Biochemist: The target is 7,8-dihydroneopterin aldolase from Porphyromonas, possibly just one domain, and the starting design is a 63-residue minibinder.

Target: MQIHPEQTISLTDLEFYSFHGVLEQERVVGAHYLVSLSVSGSFEDAMRNDSIEDTVNYAELHRIAQEEMASPSDLLEHVVYRILARIGDMDSRKQIKEATVSITKKAPPIASFQGSGASFTATAVF

Starting design: NRRTPEEQRLYDLGGAMMDAMEYLFKRRGSASARRALERLREVVANNPALHRAYWEYYEEKQQ

Here is the predicted structure of the unmutated complex.
């Protein structure tokens, strides 16, 4: 059996109620958000050895998302940037080659809006 | 563009909710105000027709 040299850890559709946005009223009312993130890199040693030390802990990825979503920003772009930066900083063993973060604001502050939300997605290479 | 009577009632409710939520937000040091605000946020965010009315009221207020 040959394992592809790149693997991915994902957290999909994490739910938050947060207060991001450029409008002051968005601090008052808030919105529902979904955050998805993935990290790609080398985790084959974790697969073989069943050792937490050989992987990137998704509980820590969740904590990063939670903390950054709890800190209001004007732009989702900035929140995505903050999460990506912290993912890079937490990777002391340099296992992560690439990370992608996507944030969706459900029901944006647009009266005529029809759809599932407004999203921003970015990928960082380390 | 003219609203039907039912649309006008919902618009008025959205405005009343906005005014109440702003009042509670200014007093969010109080635990009871935070609790009430949280409940109103849930109502607006999870009711598409009310969410539309709320933000329509906001948009007209800015003009």
């Amino acid at each position: 059996m040959q394992i592809h040299p790149e693997q991915t850890i994902s957290l999909t559709d994490l739910e938050f109620y947060s207060f991001h946005g450029v409008l002051e009223q968005e601090r008052v009312v808030g919105a529902h958000y979904l955050v998805s993130l993935s990290v790609s890199g080398s985790f084959e040693d974790a697969m073989r050895n069943d050792s937490i030390e050989d992987t990137v802990n998704y509980a820590e990825l969740h904590r990063i998302a939670q903390e950054e979503m709890a800190s209001p920003s004007d732009l989702l772009e900035h929140v995505v940037y903050r999460i990506l930066a912290r993912i890079g900083d937490m990777d002391s063993r340099k296992q992560i080659k690439e990370a992608t973060v996507s944030i969706t604001k459900k029901a944006p502050p647009i009266a005529s809006f029809q759809g599932s939300g407004a999203s921003f997605t970015a990928t960082a290479v380390f | 563009n003219r609203r039907t009577p039912e649309e006008q009632r919902l618009y008025d409710l959205g405005g009343a909710m906005m005014d109440a939520m702003e009042y509670l937000f200014k007093r969010r040091g109080s635990a009871s105000a935070r609790r009430a605000l949280e409940r109103l946020r849930e109502v607006v965010a999870n009711n598409p027709a009310l969410h539309r009315a709320y933000w329509e009221y906001y948009e007209e207020k800015q003009q």

How does it sit?

Structural biologist: These structures and binding effects, however believable, are computed rather than measured. Three binder helices meet the target. On the first, Met18 and Glu22 meet target Gln25, Met21 meets Val29, and Phe25 lies against Arg27 and Val28. On the second, Arg41 reaches target Tyr17, Phe19 and Val29. The third sets Tyr54, Trp55 and Tyr58 around target Gln25, while His51 and Glu59 hydrogen-bond to the loop spanning Ala107 to Ala111.

Biochemist: What does V44Q+A45D+E56Q do?

Structural biologist: A large predicted loss, with no reliable placement of the binder. Val44, Ala45 and Glu56 originally just graze the target. Larger polar groups may fit poorly at 44 and 45, but no substitution can be singled out.

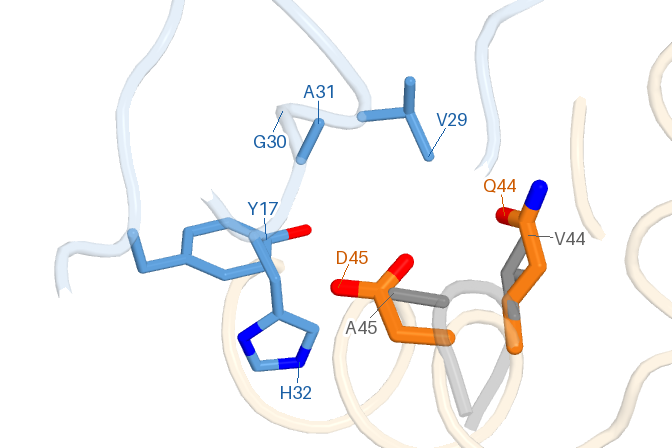
V44Q and A45D, overlaid on the earlier pose near target Tyr17, Val29 and His32, with old side chains gray, new ones orange and target residues blue. Throughout, dashed lines are the polar contacts of just the one model drawn; the discussion ignores those that don't recur across predictions.

Biochemist: And F25V, in the first helix?

Structural biologist: It scores below the starting design. Valine still reaches target Val28 but loses Arg27, and binder Met18 and Glu22 stop packing against target Gln25. New backbone hydrogen bonds elsewhere apparently do not compensate.

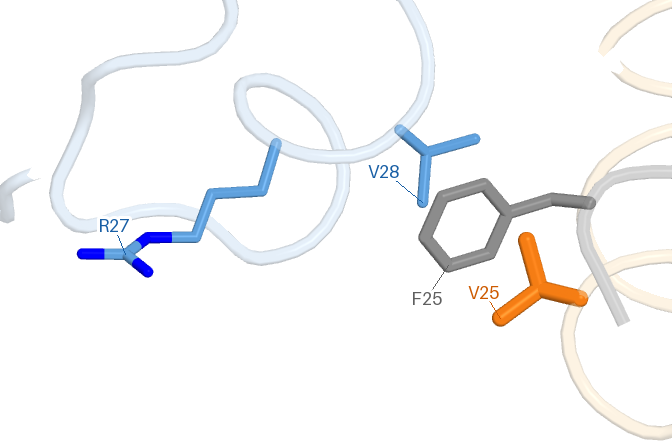
F25V beside target Arg27 and Val28.

Biochemist: What about H51R, in the third helix?

Structural biologist: The prediction is essentially unchanged, so the starting design stays. Arginine keeps the packing against target Ala107 without histidine's hydrogen bond to its backbone, suggesting that this bond is dispensable here.

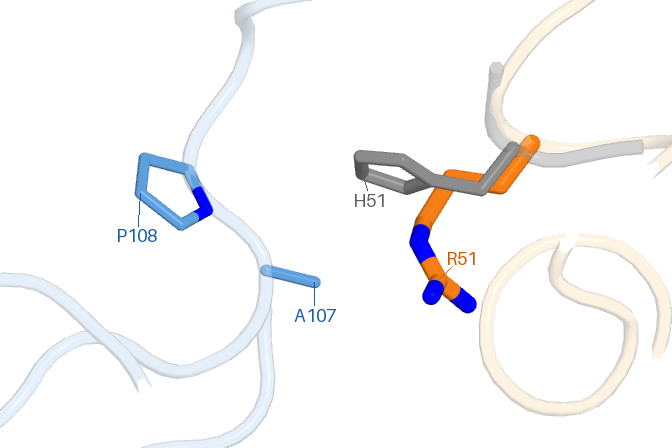
H51R near target Ala107 and Pro108.

Biochemist: How does F25H+A49P+Y58A fare?

Structural biologist: The modelled interface deteriorates sharply, and the pose becomes uncertain. The variant alters the ring facing target Arg27 and Val28, removes one against Gln25, and puts proline, which can disturb helices, at a position without lasting target contact. Any could be responsible.

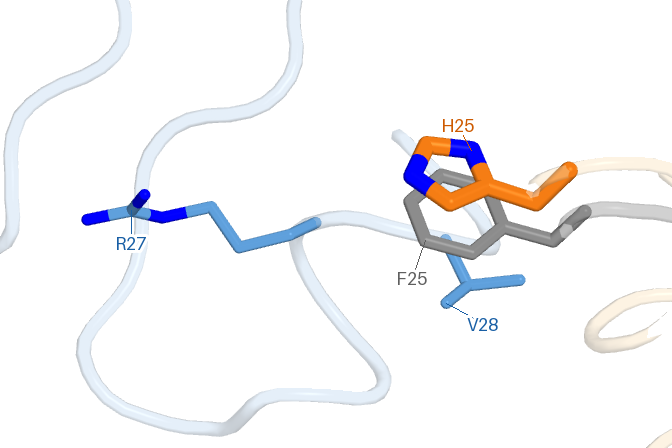
F25H with target Arg27 and Val28.

Biochemist: And F25K alone?

Structural biologist: It is expected to hurt badly, leaving no dependable pose. A positive charge may be unwelcome where phenylalanine lies against target Arg27, also positive, and the nonpolar Val28.

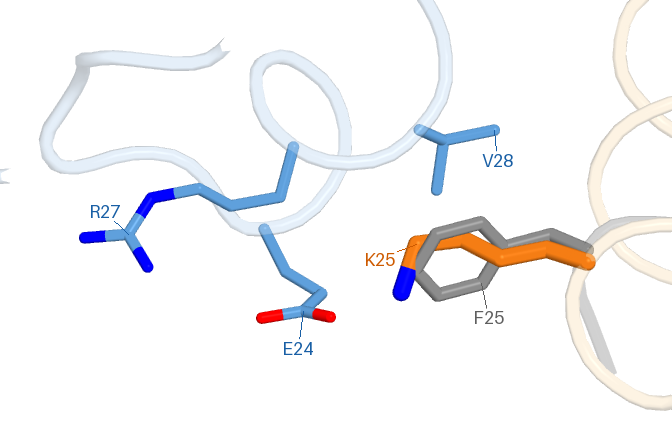
F25K near target Glu24, Arg27 and Val28.

Biochemist: What happens with F25G?

Structural biologist: The modelled interface improves, making this the running best. Glycine only brushes target Val28, and the binder shifts. Its Glu22 trades target Gln25 for Val29, Arg28 meets Phe19, and Arg34 hydrogen-bonds to the Tyr17 backbone. I infer that removing the side chain permits a seating that even valine obstructs.

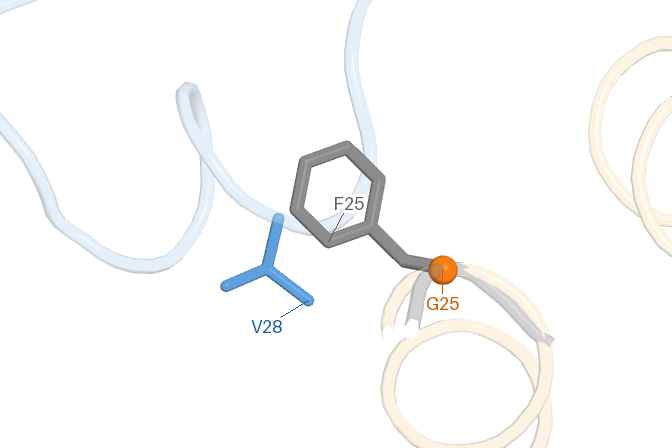
F25G near target Val28, with the earlier binder overlaid on the new pose.

Biochemist: On that background, what of R34F+E38I+H51V?

Structural biologist: It scores below the running best. Phe34 touches target Tyr17 and Phe19 but loses arginine's backbone hydrogen bond, while Ile38 keeps glutamate's contacts. In the shifted pose, binder His51 bonds to the backbone of target Pro108 and Ile110, which valine's side chain cannot do. Those lost bonds may matter, though the effects are inseparable.

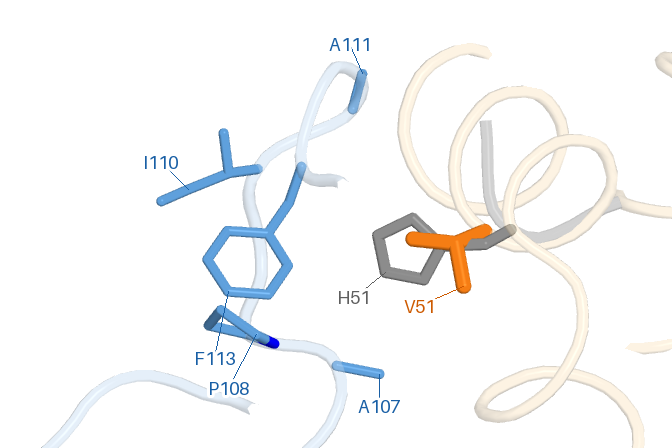
H51V beside target Ala107, Pro108, Ile110, Ala111 and Phe113.

Biochemist: What does M18N bring, in the first helix?

Structural biologist: No appreciable predicted change, and it is not kept. Asparagine replaces methionine's packing against target Gln25 with a hydrogen bond, seemingly an even trade.

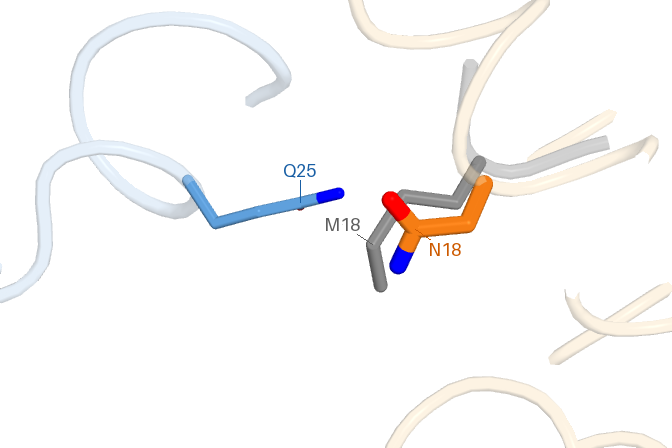
M18N beside target Gln25.

Biochemist: And E56I, in the third helix?

Structural biologist: A large predicted loss. The binder no longer finds a convincing position, although Glu56 only skims target Ala111. So faint a contact does not explain the result.

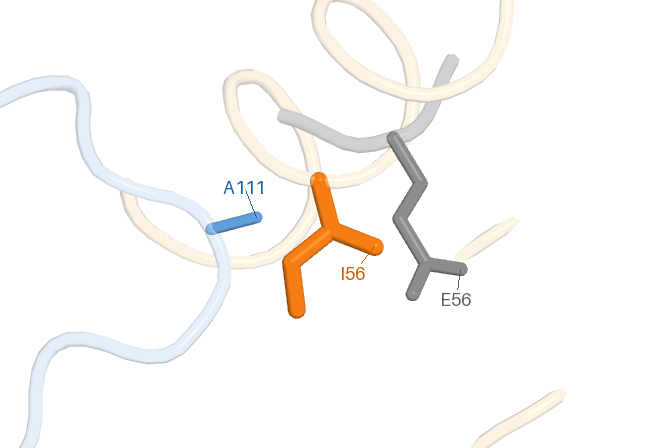
E56I near target Ala111.

Biochemist: How about Y58F, on the same helix?

Structural biologist: It scores far below the running best. Either ring rests against target Leu23 and Gln25, though binder Arg34 loses its contact with Phe19. The hydroxyl is the only chemical difference, so it appears important, but these contacts do not show why.

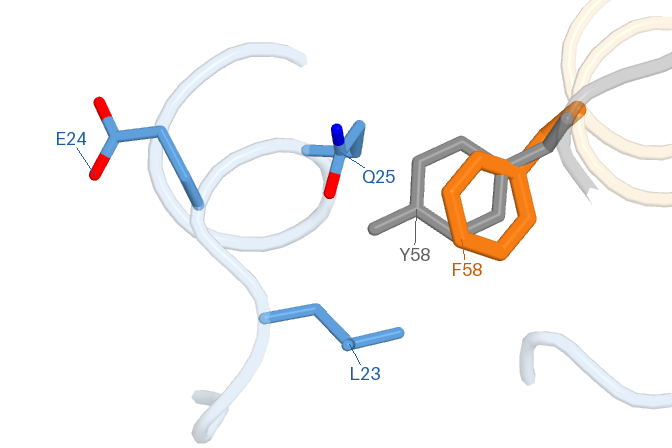
Y58F with target Leu23, Glu24 and Gln25.

Biochemist: What does M18Q do?

Structural biologist: The prediction stays level, so methionine remains. Glutamine gives up the contact with target Gln25 and forms no persistent replacement. Together with the asparagine variant, that suggests position 18 contributes little.

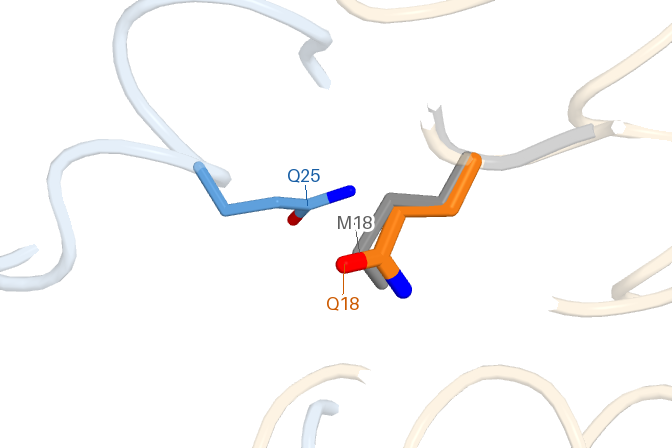
M18Q near target Gln25.

Biochemist: Next is E22D+K26E+P48S.

Structural biologist: That is expected to hurt. The shorter Asp22 slips back from target Val29, and Ser48 loosens proline's contact with Gln114, although Glu26 meets Val28 more fully than lysine does. Reduced packing is a plausible cause, but I cannot assign it to one position.

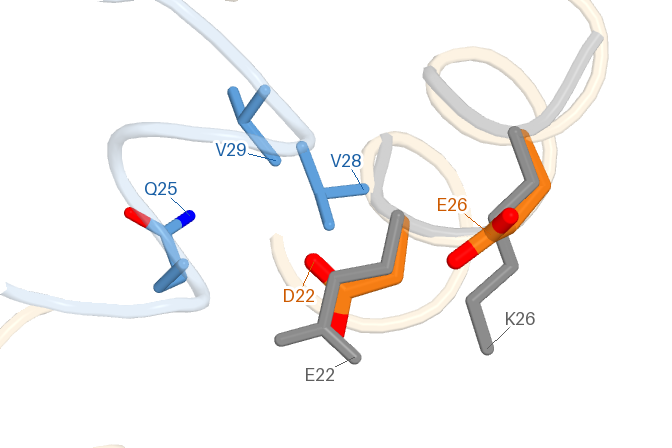
E22D and K26E near target Gln25, Val28 and Val29.

Biochemist: And E22F?

Structural biologist: A predicted gain, and it joins Gly25 in the running best. Glutamate packs against only target Val29, whereas phenylalanine spans Glu24, Gln25, Val28 and Val29. A broad nonpolar ring probably suits those valines better than a carboxylate, even though binder Met18 loses its contact with Gln25.

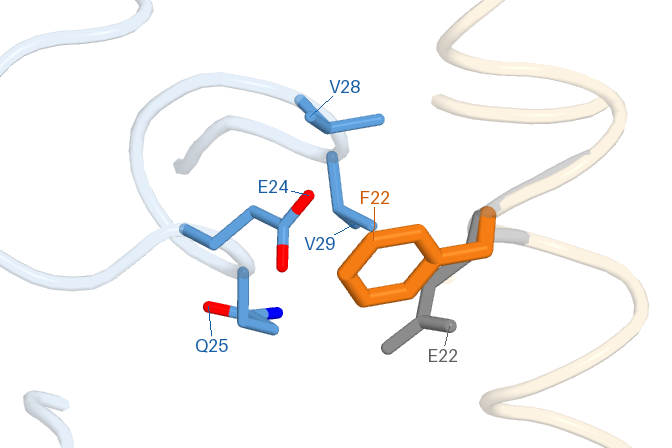
E22F with target Glu24, Gln25, Val28 and Val29.

Biochemist: What follows from Y54H, in the third helix?

Structural biologist: The modelled interface deteriorates. Tyrosine both lies against target Gln25 and hydrogen-bonds to it, while histidine holds no lasting target contact, presumably because it is too short. Binder Phe22 also loses touch with Gln25.

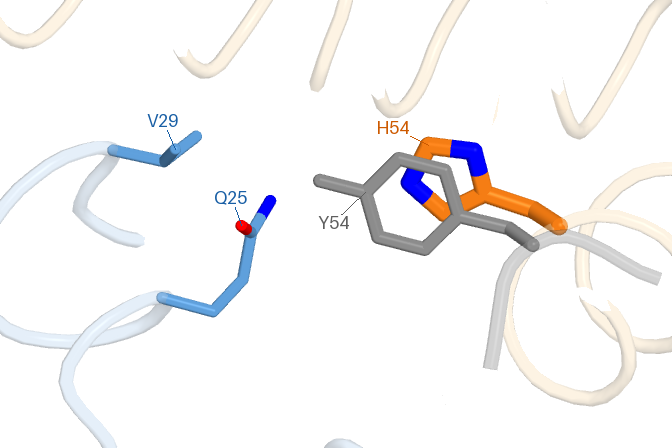
Y54H near target Gln25 and Val29.

Biochemist: How does R28K+R41H+R52I compare?

Structural biologist: It falls far below the running best in the prediction. Much of the packing survives, including position 52 against target Ala111. However, binder Arg28's hydrogen bonds to the backbone of target Arg27 and Val28 vanish, as do Arg41's to Gly30 and Ala107. Arginine's reach and multiple donors probably matter, though no substitution is isolated.

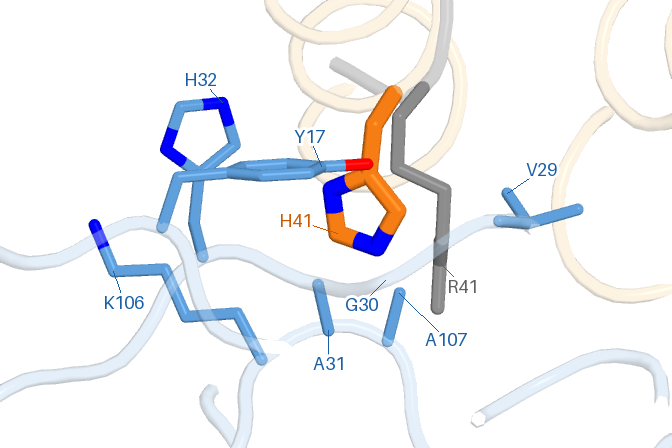
R41H among target Tyr17, Gly30, Ala31, His32 and Ala107.

Biochemist: And R28Y, in the binder's loop?

Structural biologist: It scores about the same and is not carried forward. Tyrosine gives up arginine's backbone bonds but lies against target Tyr17 as well as Phe19, while binder Arg34 loses its hold on both. Aromatic packing may offset the missing bonds.

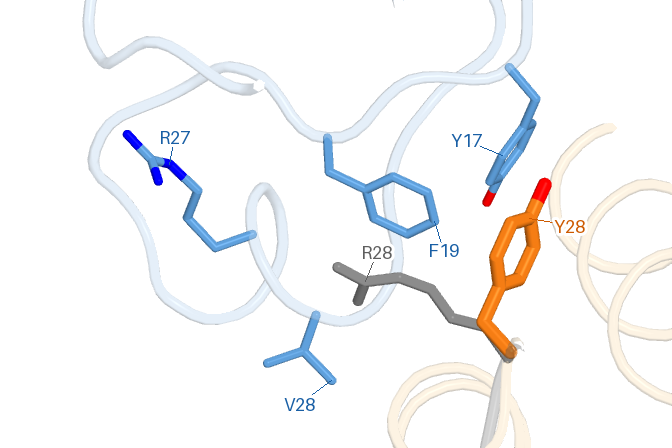
R28Y with target Tyr17, Phe19, Arg27 and Val28.

Biochemist: What about E56R?

Structural biologist: It is expected to hurt greatly. Arginine, like glutamate, scarcely reaches target Ala111, yet the pose moves. Binder Phe22 loses target Val29, and Arg41 takes over Arg28's contacts with Phe19 and the Arg27 backbone. Every variant replacing Glu56 scores far lower, so its negative charge may matter indirectly.

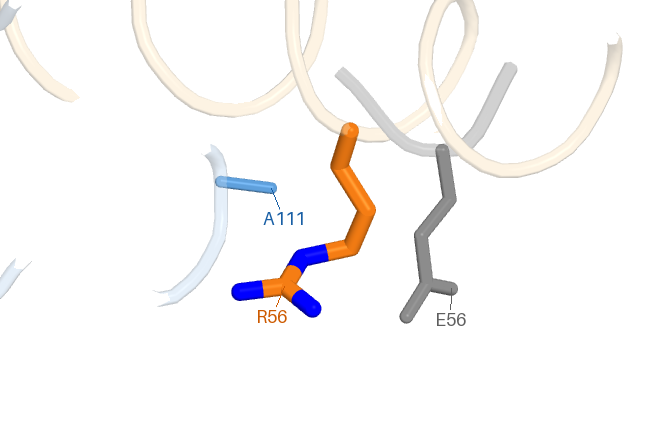
E56R near target Ala111.

Biochemist: And E38I+E42L+P48A?

Structural biologist: The modelled interface improves, and this becomes the running best. Leu42 settles against target His32, which glutamate only grazes. Ile38 preserves the Tyr17 contact and the backbone bond to His32, while Ala48 eases away from Gln114. Nonpolar side chains plausibly suit those target rings, but the credit belongs to the set, especially as E38I also appears in a variant that scores lower.

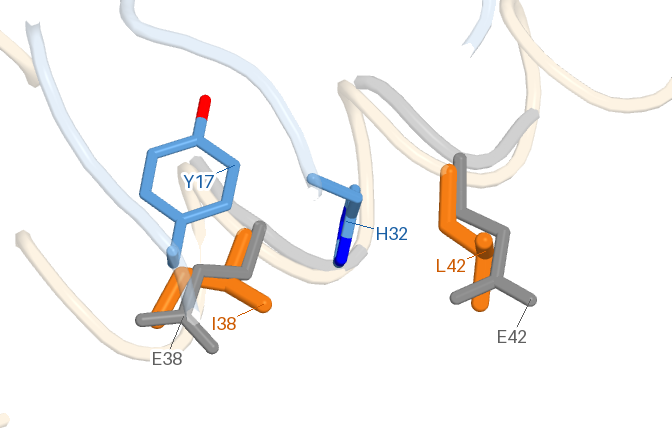
E38I and E42L beside target Tyr17 and His32.

Biochemist: Which design is best overall?

Structural biologist: That one, carrying E22F+F25G+E38I+E42L+P48A. It scores far above the starting design, with a confidently predicted interface.

Final design: NRRTPEEQRLYDLGGAMMDAMFYLGKRRGSASARRALIRLRLVVANNAALHRAYWEYYEEKQQ

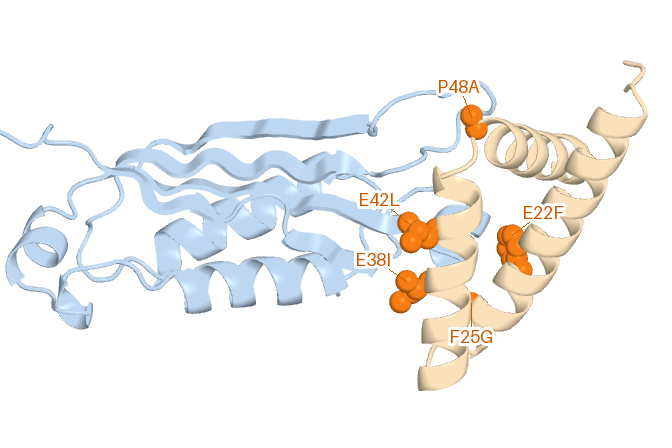
The final complex, with the target pale blue, the binder pale orange and side chains that differ from the start as orange spheres.

Biochemist: What does this target want from a binder?

Structural biologist: The predictions favor nonpolar cover for target Val28 and Val29, supplied by binder Phe22 with Met21 alongside, and glycine at 25. Around target Gln25 they favor Tyr54 and Tyr58, both hydrogen-bonding there in the final model, with Trp55 bridging to Pro109 and Ala111. Binder Leu37, Ile38 and Leu42 form a nonpolar face toward target Tyr17 and His32, though the last two are supported only together with Ala48.

They also favor hydrogen-bond donors that reach the target's backbone, notably binder Arg41 and His51, although the evidence comes from combined substitutions and arginine is tolerated at 51 in the starting pose. Binder position 18 is permissive, and 28 accepts arginine or tyrosine. The changes to avoid are valine or lysine at 25, shortening Tyr54, removing Tyr58's hydroxyl, and replacing Glu56, however little it seems to touch the target.